# Mutating a nanobody against a carrier domain

The target is a carrier domain-containing protein, and this sequence may be just one domain of it: MSSSTKAEIRVFIIENFLFGDETQAPGDEVSLIENDIVDSTGILELVAYLEEHFGIAIADPEIVPENFDNIARLAAFTDGKLRHGLAAKAS

The binding site spans helices and loops, mixing aromatic side chains with many acidic ones.

The binder is a 116-residue nanobody, which starts as: EVQLVESGGGLVQAGGSLGLSCSASGLISSSARYGWYRQAPGKQREFVARINSGGNAKYADTVKGRFTISRDNAKNTVYLQMNSLKPEDTAVYYCSSYQFGLGAYWGQGTLVTVSS

Here is the predicted structure of the unmutated complex.
Amino acid sequence: MSSSTKAEIRVFIIENFLFGDETQAPGDEVSLIENDIVDSTGILELVAYLEEHFGIAIADPEIVPENFDNIARLAAFTDGKLRHGLAAKAS
Amino acid sequence: EVQLVESGGGLVQAGGSLGLSCSASGLISSSARYGWYRQAPGKQREFVARINSGGNAKYADTVKGRFTISRDNAKNTVYLQMNSLKPEDTAVYYCSSYQFGLGAYWGQGTLVTVSS
């Protein structure tokens, strides 16, 4: 689940921000914001992508660097949202 | 659909300067991202420069300090100013655009030849 989530997010980052150029792809813990890969418009695109592709809902207070600043954080955040959704359905 | 047309290529002597432009038409907005790539004969296409929707640029190490990317959202045009040109800069230069929801588009390329 998390390795598939991370892989899918990495593909989106490469396609959406890096013109499909894998040679420019950041490592999983490299800051997307500090390296000017993702700006404020790009954050909103990430939110839209995560919500539509993974079927999760993201609240405004959750849109913070702790959740969004690198691929590993994005994947962990997304997996957490998916886990809560599964738990809610099971109850 | 987006169409990209590069222009400004030509023959220039080493040490000279050349300005490229890329005119985007069709379903294009200010949120678009642009990039320049180049391909020399017999070599793989390589990254030159990119500019995000906020105007922040990144460059390949081989062109830093010599090339400048900029954008004019009113004209949907991106520019590449190339200074201190070297024979190694000889290539076909391609413009690319990306928009969330629409995907990537590439121009046909413009040839830059730098003679020694």

Numbering is sequential along each chain, with no antibody scheme. Every structure and every effect on binding here is computed, not measured. Each design mutates the best nanobody so far, called the reference, and is compared with it.

## Serine 53 to glutamate

Serine 53 to glutamate, in CDR2, is predicted to reduce affinity. The serine hydrogen bonds to the target's Asp39. Glutamate instead puts a negative charge near both Asp39 and Glu45, which likely repel it.

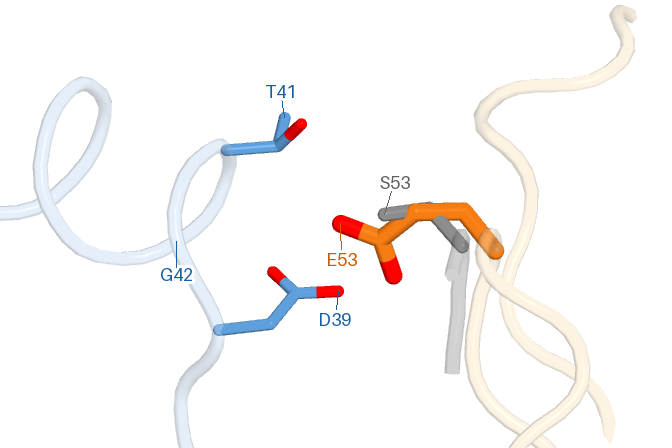
Serine 53 to glutamate near Asp39, Thr41 and Gly42, with the old side chain gray, the new one orange and target residues blue. Dashes in these pictures mark polar contacts in a single prediction; the text follows the consensus of the predictions, so the two can differ.

## Asparagine 56 to isoleucine, phenylalanine 100 to threonine

With asparagine 56 to isoleucine in CDR2 and phenylalanine 100 to threonine in CDR3, modelled engagement of the target wanes. Either residue at 56 rests against the target's Asp36. Phe100 lies across the target's Phe12, Glu45, Ala48 and Tyr49, whereas threonine reaches only Glu45, adding a hydrogen bond there. Lost packing is a plausible cause, though the mutations are not separated.

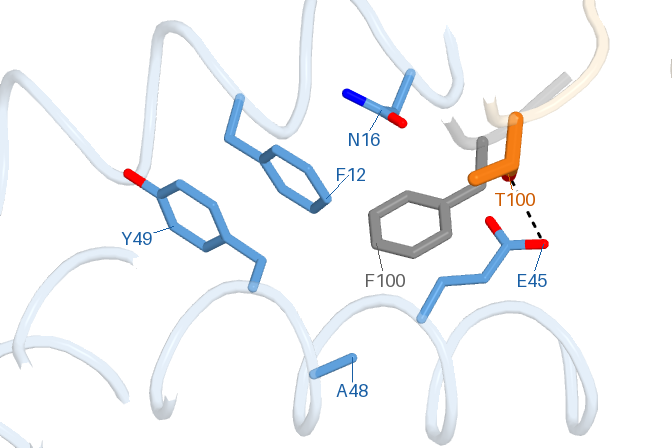
Phenylalanine 100 to threonine beside target Phe12, Glu45, Ala48 and Tyr49.

## Serine 53 to arginine

According to the structural model, serine 53 to arginine greatly decreases binding. A positive charge might seem to suit the target's Asp39, but the variant has no reliable docked structure to inspect. Since glutamate also fares poorly, long side chains may not fit here.

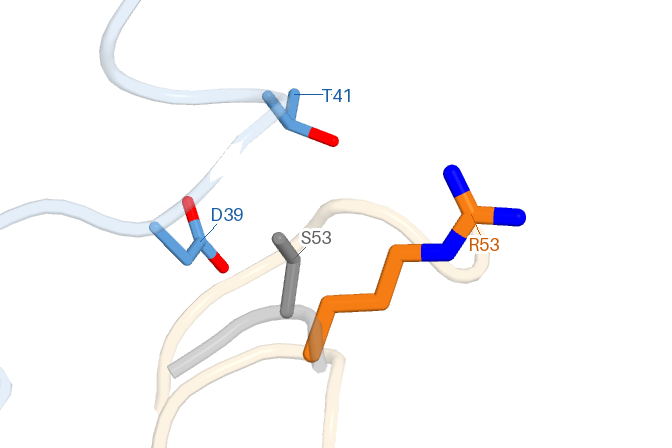
Serine 53 to arginine near target Asp39 and Thr41.

## Phenylalanine 100 to lysine

Next is phenylalanine 100 to lysine, and predicted binding worsens. Lysine keeps contact with the target's Glu45 but leaves Phe12, Ala48 and Tyr49. A flexible, charged chain seems a poor substitute for a flat ring on this largely hydrophobic patch.

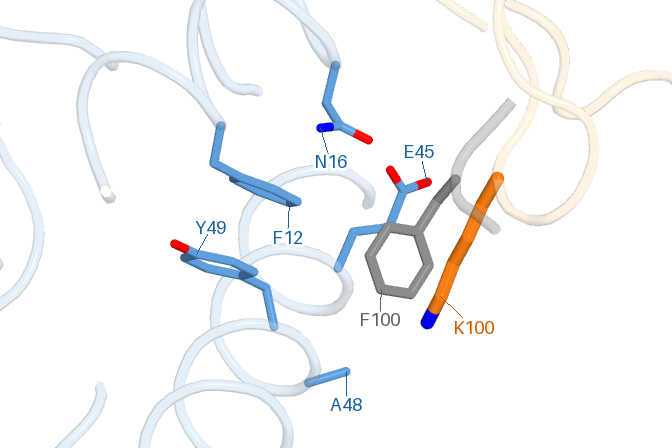
Phenylalanine 100 to lysine beside target Phe12, Glu45, Ala48 and Tyr49.

## Tyrosine 34 to phenylalanine, asparagine 52 to phenylalanine

Between the reference and the variant with tyrosine 34 to phenylalanine and asparagine 52 to phenylalanine, the better predicted binder is the reference. Position 34, in CDR1, only grazes the target's Phe19 either way. In CDR2, Asn52 touches just Asp39, while phenylalanine covers the target loop from Asp36 to Asp39. However, the binder's Arg50 loses its hydrogen bond to the target's Gln24, so the wider coverage may come at a price.

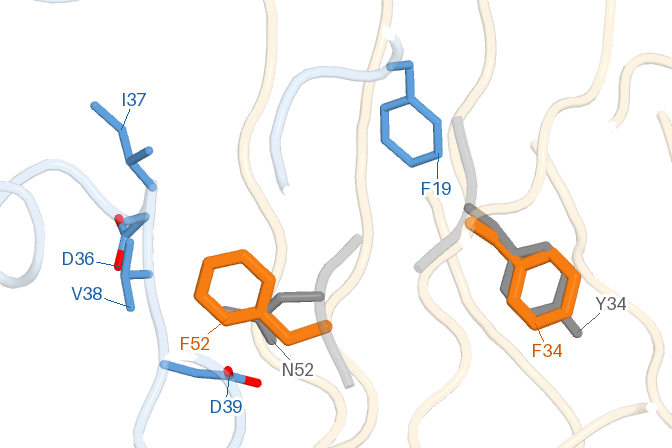
Phenylalanines introduced at 34 and 52, with target Phe19 and Asp36 through Asp39.

## Glycine 101 to arginine

The glycine 101 to arginine variant is predicted to bind more strongly. This CDR3 glycine has no lasting contact with the target, while arginine forms a salt bridge with its Glu52. The gain likely comes from reaching an unused charge without giving up a contact. This design becomes the reference.

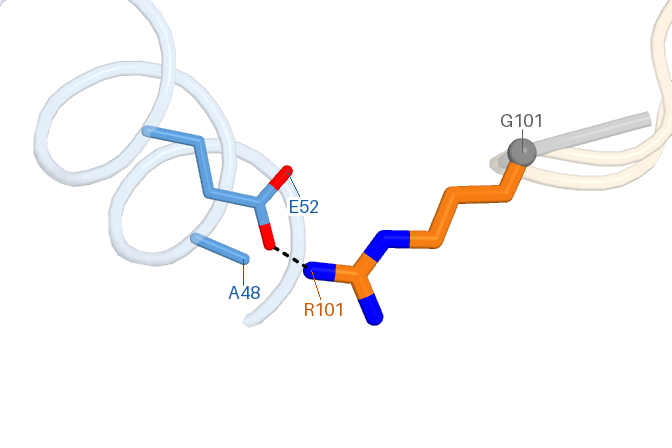
Glycine 101 to arginine near target Ala48 and Glu52.

## Phenylalanine 100 to proline

In the modelled complex, phenylalanine 100 to proline is an affinity-reducing mutation. Proline touches the target's Glu45 but loses Phe12 and Ala48. Nearby, the binder's Tyr98 comes off the target's Phe19 and the Arg101 salt bridge breaks, although Ser53 gains a backbone hydrogen bond to the target's Asp39. Besides removing the aromatic ring, proline's rigid backbone may reshape CDR3.

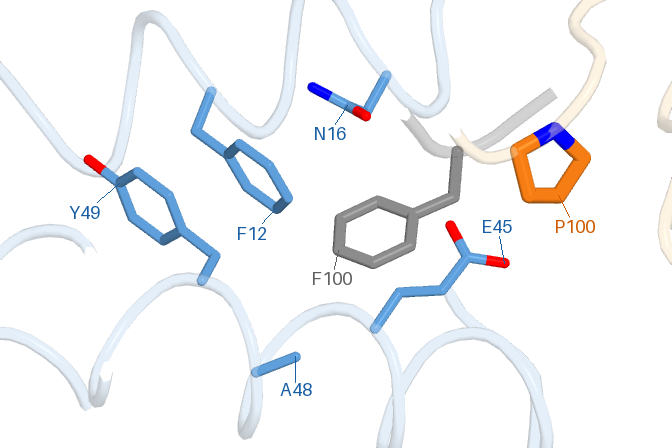
Phenylalanine 100 to proline beside target Phe12, Glu45, Ala48 and Tyr49.

## Glycine 35 to asparagine, glycine 54 to threonine

With glycine 35 to asparagine and glycine 54 to threonine, predicted engagement falls sharply. In the reference, Gly35 of CDR1 brushes the target's Phe19, and the backbone of Gly54 in CDR2 hydrogen bonds to the target's Asp39. The variant cannot be placed with confidence. Glycine permits tight spaces and unusual backbone angles, and either site might need that.

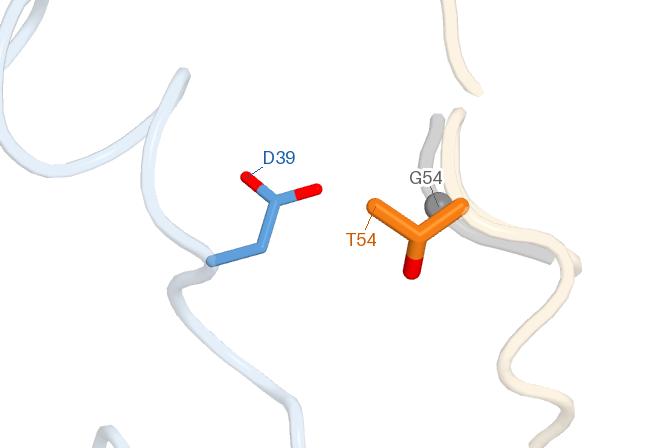
Glycine 54 to threonine near target Asp39, with the variant laid onto the earlier design's pose.

## Asparagine 52 to phenylalanine, lysine 58 to asparagine

The model has asparagine 52 to phenylalanine and lysine 58 to asparagine, both in CDR2, greatly decreasing binding. Position 52 trades a hydrogen bond with the target's Asp36 backbone for packing on Asp36, Ile37 and Asp39. Position 58 shifts from the target's Asn35 to Asp36. The binder's Tyr37 gains a bond to the target's Leu18 backbone, but Ser53 and Gly54 both lose theirs to Asp39. Both designs with Phe52 shed hydrogen bonds nearby, hinting that the ring is too bulky, though it is never tested alone.

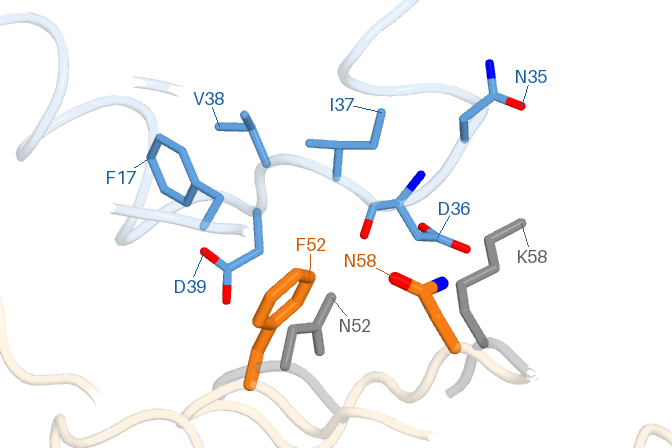
Asparagine 52 to phenylalanine and lysine 58 to asparagine, with target Phe17 and Asn35 through Asp39.

## Lysine 58 to serine, phenylalanine 100 to asparagine

For lysine 58 to serine with phenylalanine 100 to asparagine, computed binding worsens greatly. Ser58 hydrogen bonds to the backbone of the target's Asn35, where lysine packed, and the binder's Asn52 and Ser53 add contacts with the target's Asp39. Asn100, however, makes no stable contact. Uncovering the hydrophobic patch probably hurts again, though the serine may share responsibility.

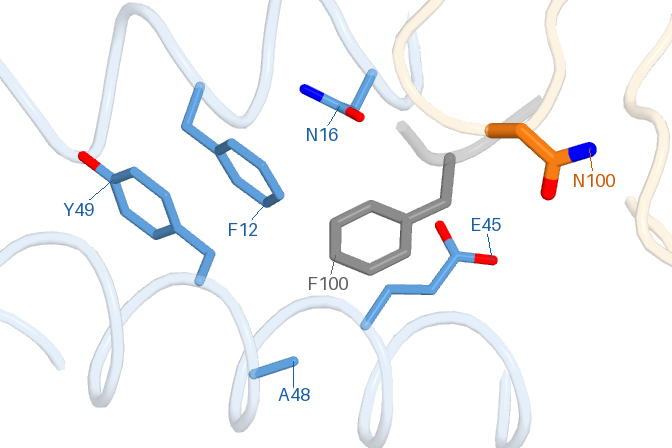
Phenylalanine 100 to asparagine beside target Phe12, Glu45, Ala48 and Tyr49.

## Arginine 50 to threonine

Set against arginine 50 to threonine, the reference is by far the better predicted binder. This CDR2 arginine lies along the target's Leu18 and Phe19 and hydrogen bonds to Gln24. Threonine keeps only Phe19. Despite some new contacts elsewhere, the binder's Tyr37, Gly54 and Asn56 lose interactions with the target's Asp21, Asp39 and Asp36, respectively. Arginine's long stem and polar tip appear to help seat the whole interface.

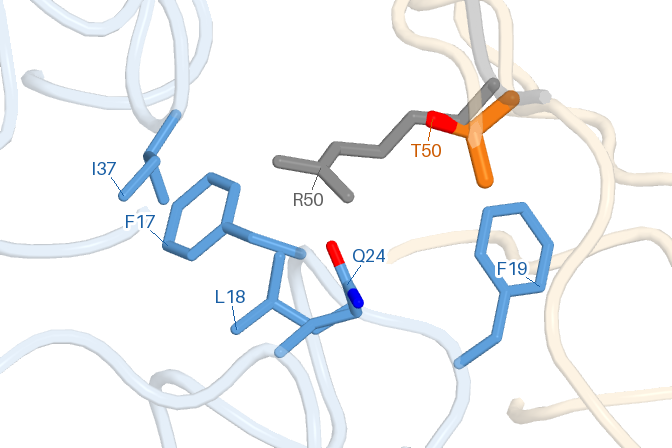
Arginine 50 to threonine among target Phe17, Leu18, Phe19, Gln24 and Ile37.

## Serine 53 to alanine, tyrosine 98 to asparagine

The variant with serine 53 to alanine and tyrosine 98 to asparagine is expected to bind more strongly. Alanine stays small and bonds to the target's Asp39 through its backbone. In CDR3, Tyr98 rests on the target's Glu15, Asn16 and Phe19 and hydrogen bonds to Asn16. Asparagine instead bonds to the target backbone at Glu15, Phe17, Leu18 and Phe19, while still packing there.

A compact amide, able to donate and accept hydrogen bonds, seems well suited to that exposed backbone. The binder's Arg50 also gains a bond to the target's Asn35 backbone. Neither mutation is tested alone, and both enter the reference.

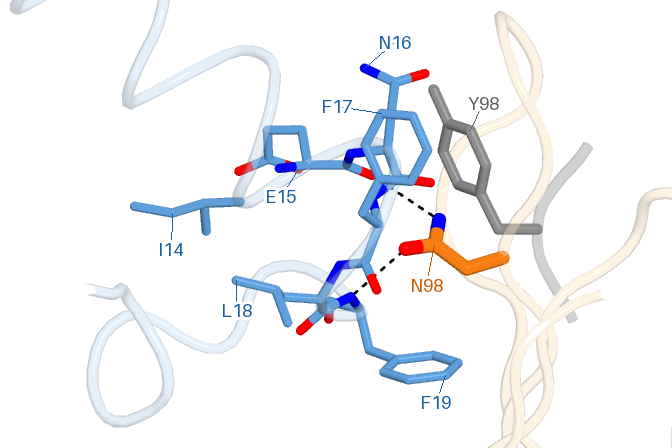
Tyrosine 98 to asparagine beside target Ile14 through Phe19.

## Asparagine 52 to leucine

Asparagine 52 to leucine is computed to enhance affinity. Leucine gives up the hydrogen bond to the target's Asp36 backbone but packs along Asp36, Ile37, Val38 and Asp39. The binder's Asn56 gains a hydrogen bond to Asp36, while Ala53 and Lys58 lose contacts with that loop. Leucine covers the same stretch as phenylalanine did, perhaps with less crowding, though the surrounding sequence also differs. It is carried forward.

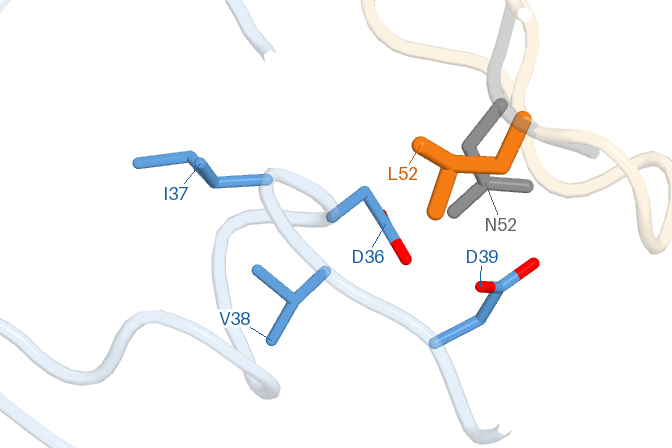
Asparagine 52 to leucine against target Asp36, Ile37, Val38 and Asp39.

## Asparagine 56 to lysine

With asparagine 56 to lysine, modelled engagement persists about unchanged. Asparagine packs against the target's Asp36 and hydrogen bonds to it, whereas lysine hardly reaches it. That contact may matter little, or general attraction to the acidic surface may compensate. The reference keeps asparagine.

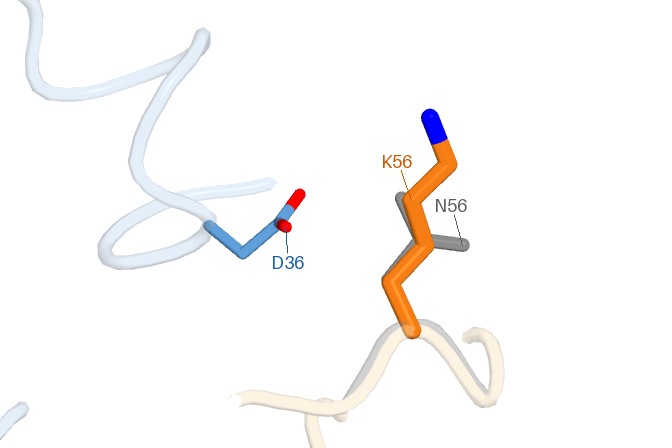
Asparagine 56 to lysine near target Asp36.

## Tyrosine 34 to glutamine, arginine 50 to leucine

According to the model, tyrosine 34 to glutamine with arginine 50 to leucine decreases binding substantially. Position 34 still just skims the target's Phe19. Leu50 keeps Phe19 but loses Leu18 and the hydrogen bonds to Gln24 and the Asn35 backbone. The binder's Arg33 also loses its bond to the target's Asn16 backbone, while Ser31 and Ala53 gain contacts. The echo of Thr50 suggests that losing arginine is the main cost.

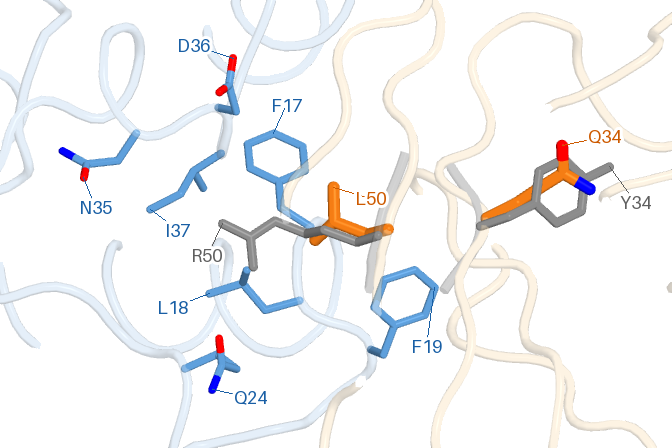
Tyrosine 34 to glutamine and arginine 50 to leucine, with target Leu18, Phe19, Gln24 and Asn35.

## Arginine 33 to glutamine, glycine 35 to serine

Here the mutations are arginine 33 to glutamine and glycine 35 to serine, both in CDR1, and predicted binding worsens markedly. Arg33 forms a salt bridge with the target's Glu45, packs on Phe17 and bonds to the Asn16 backbone. Neutral glutamine makes only glancing contacts. Ser35 presses closer to the target's Phe19 than glycine did, and the hydrogen bonds of the binder's Arg50 and Asn98 rearrange. Either the lost charge or crowding at 35 could be responsible.

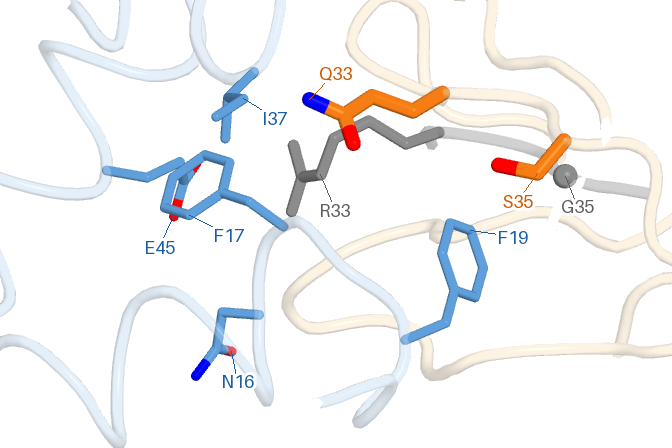
Arginine 33 to glutamine and glycine 35 to serine, with target Asn16, Phe17, Phe19 and Glu45.

## Serine 31 to aspartate

Of the reference and the serine 31 to aspartate variant, neither is the clearly better predicted binder. This CDR1 serine lightly touches the target's Thr41 and Glu45, and aspartate settles against Thr41. The position seems peripheral enough to tolerate a negative charge. The reference stays.

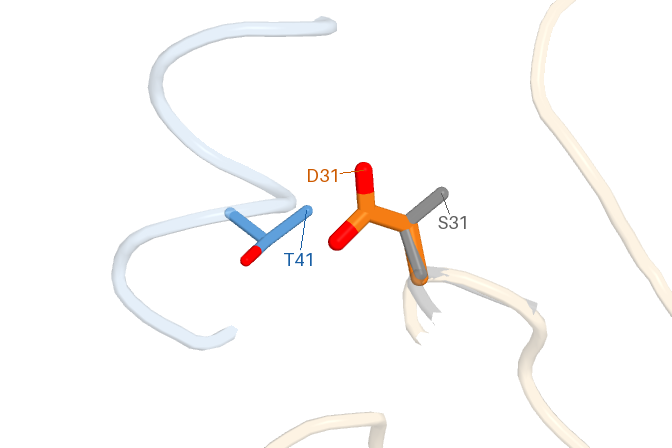
Serine 31 to aspartate near target Thr41.

## What this target wants from a binder

The best design carries Leu52, Ala53, Asn98 and Arg101. It has a confidently modelled interface and is predicted to bind far better than the start: EVQLVESGGGLVQAGGSLGLSCSASGLISSSARYGWYRQAPGKQREFVARILAGGNAKYADTVKGRFTISRDNAKNTVYLQMNSLKPEDTAVYYCSSNQFRLGAYWGQGTLVTVSS

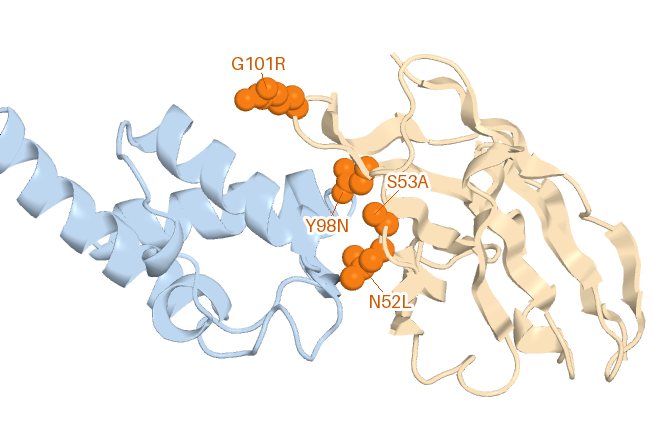
The final complex, with the target pale blue, the binder pale orange and the changed side chains as orange spheres.

The predictions favor covering the target's nonpolar surfaces with well-sized side chains: an aromatic ring at binder position 100 over Phe12, Ala48 and Tyr49, and leucine at 52 along Asp36 to Asp39. The target's Phe19 is a hub, surrounded by the binder's Tyr37, Arg50, Ser96, Asn98, Ala104 and Trp106.

They also favor arginine where it has a definite partner: at 33 for the target's Glu45, at 50 for Gln24 and the Asn35 backbone, and at 101 for Glu52. A small amide at 98, paired with alanine at 53, suits the target backbone from Glu15 to Phe19.

The models argue against long charged residues at 53, polar residues or proline at 100, and shorter replacements for Arg50. On evidence from paired mutations only, they also discourage phenylalanine at 52 and replacing Gly35 or Gly54. Positions 31 and 56 appear more forgiving.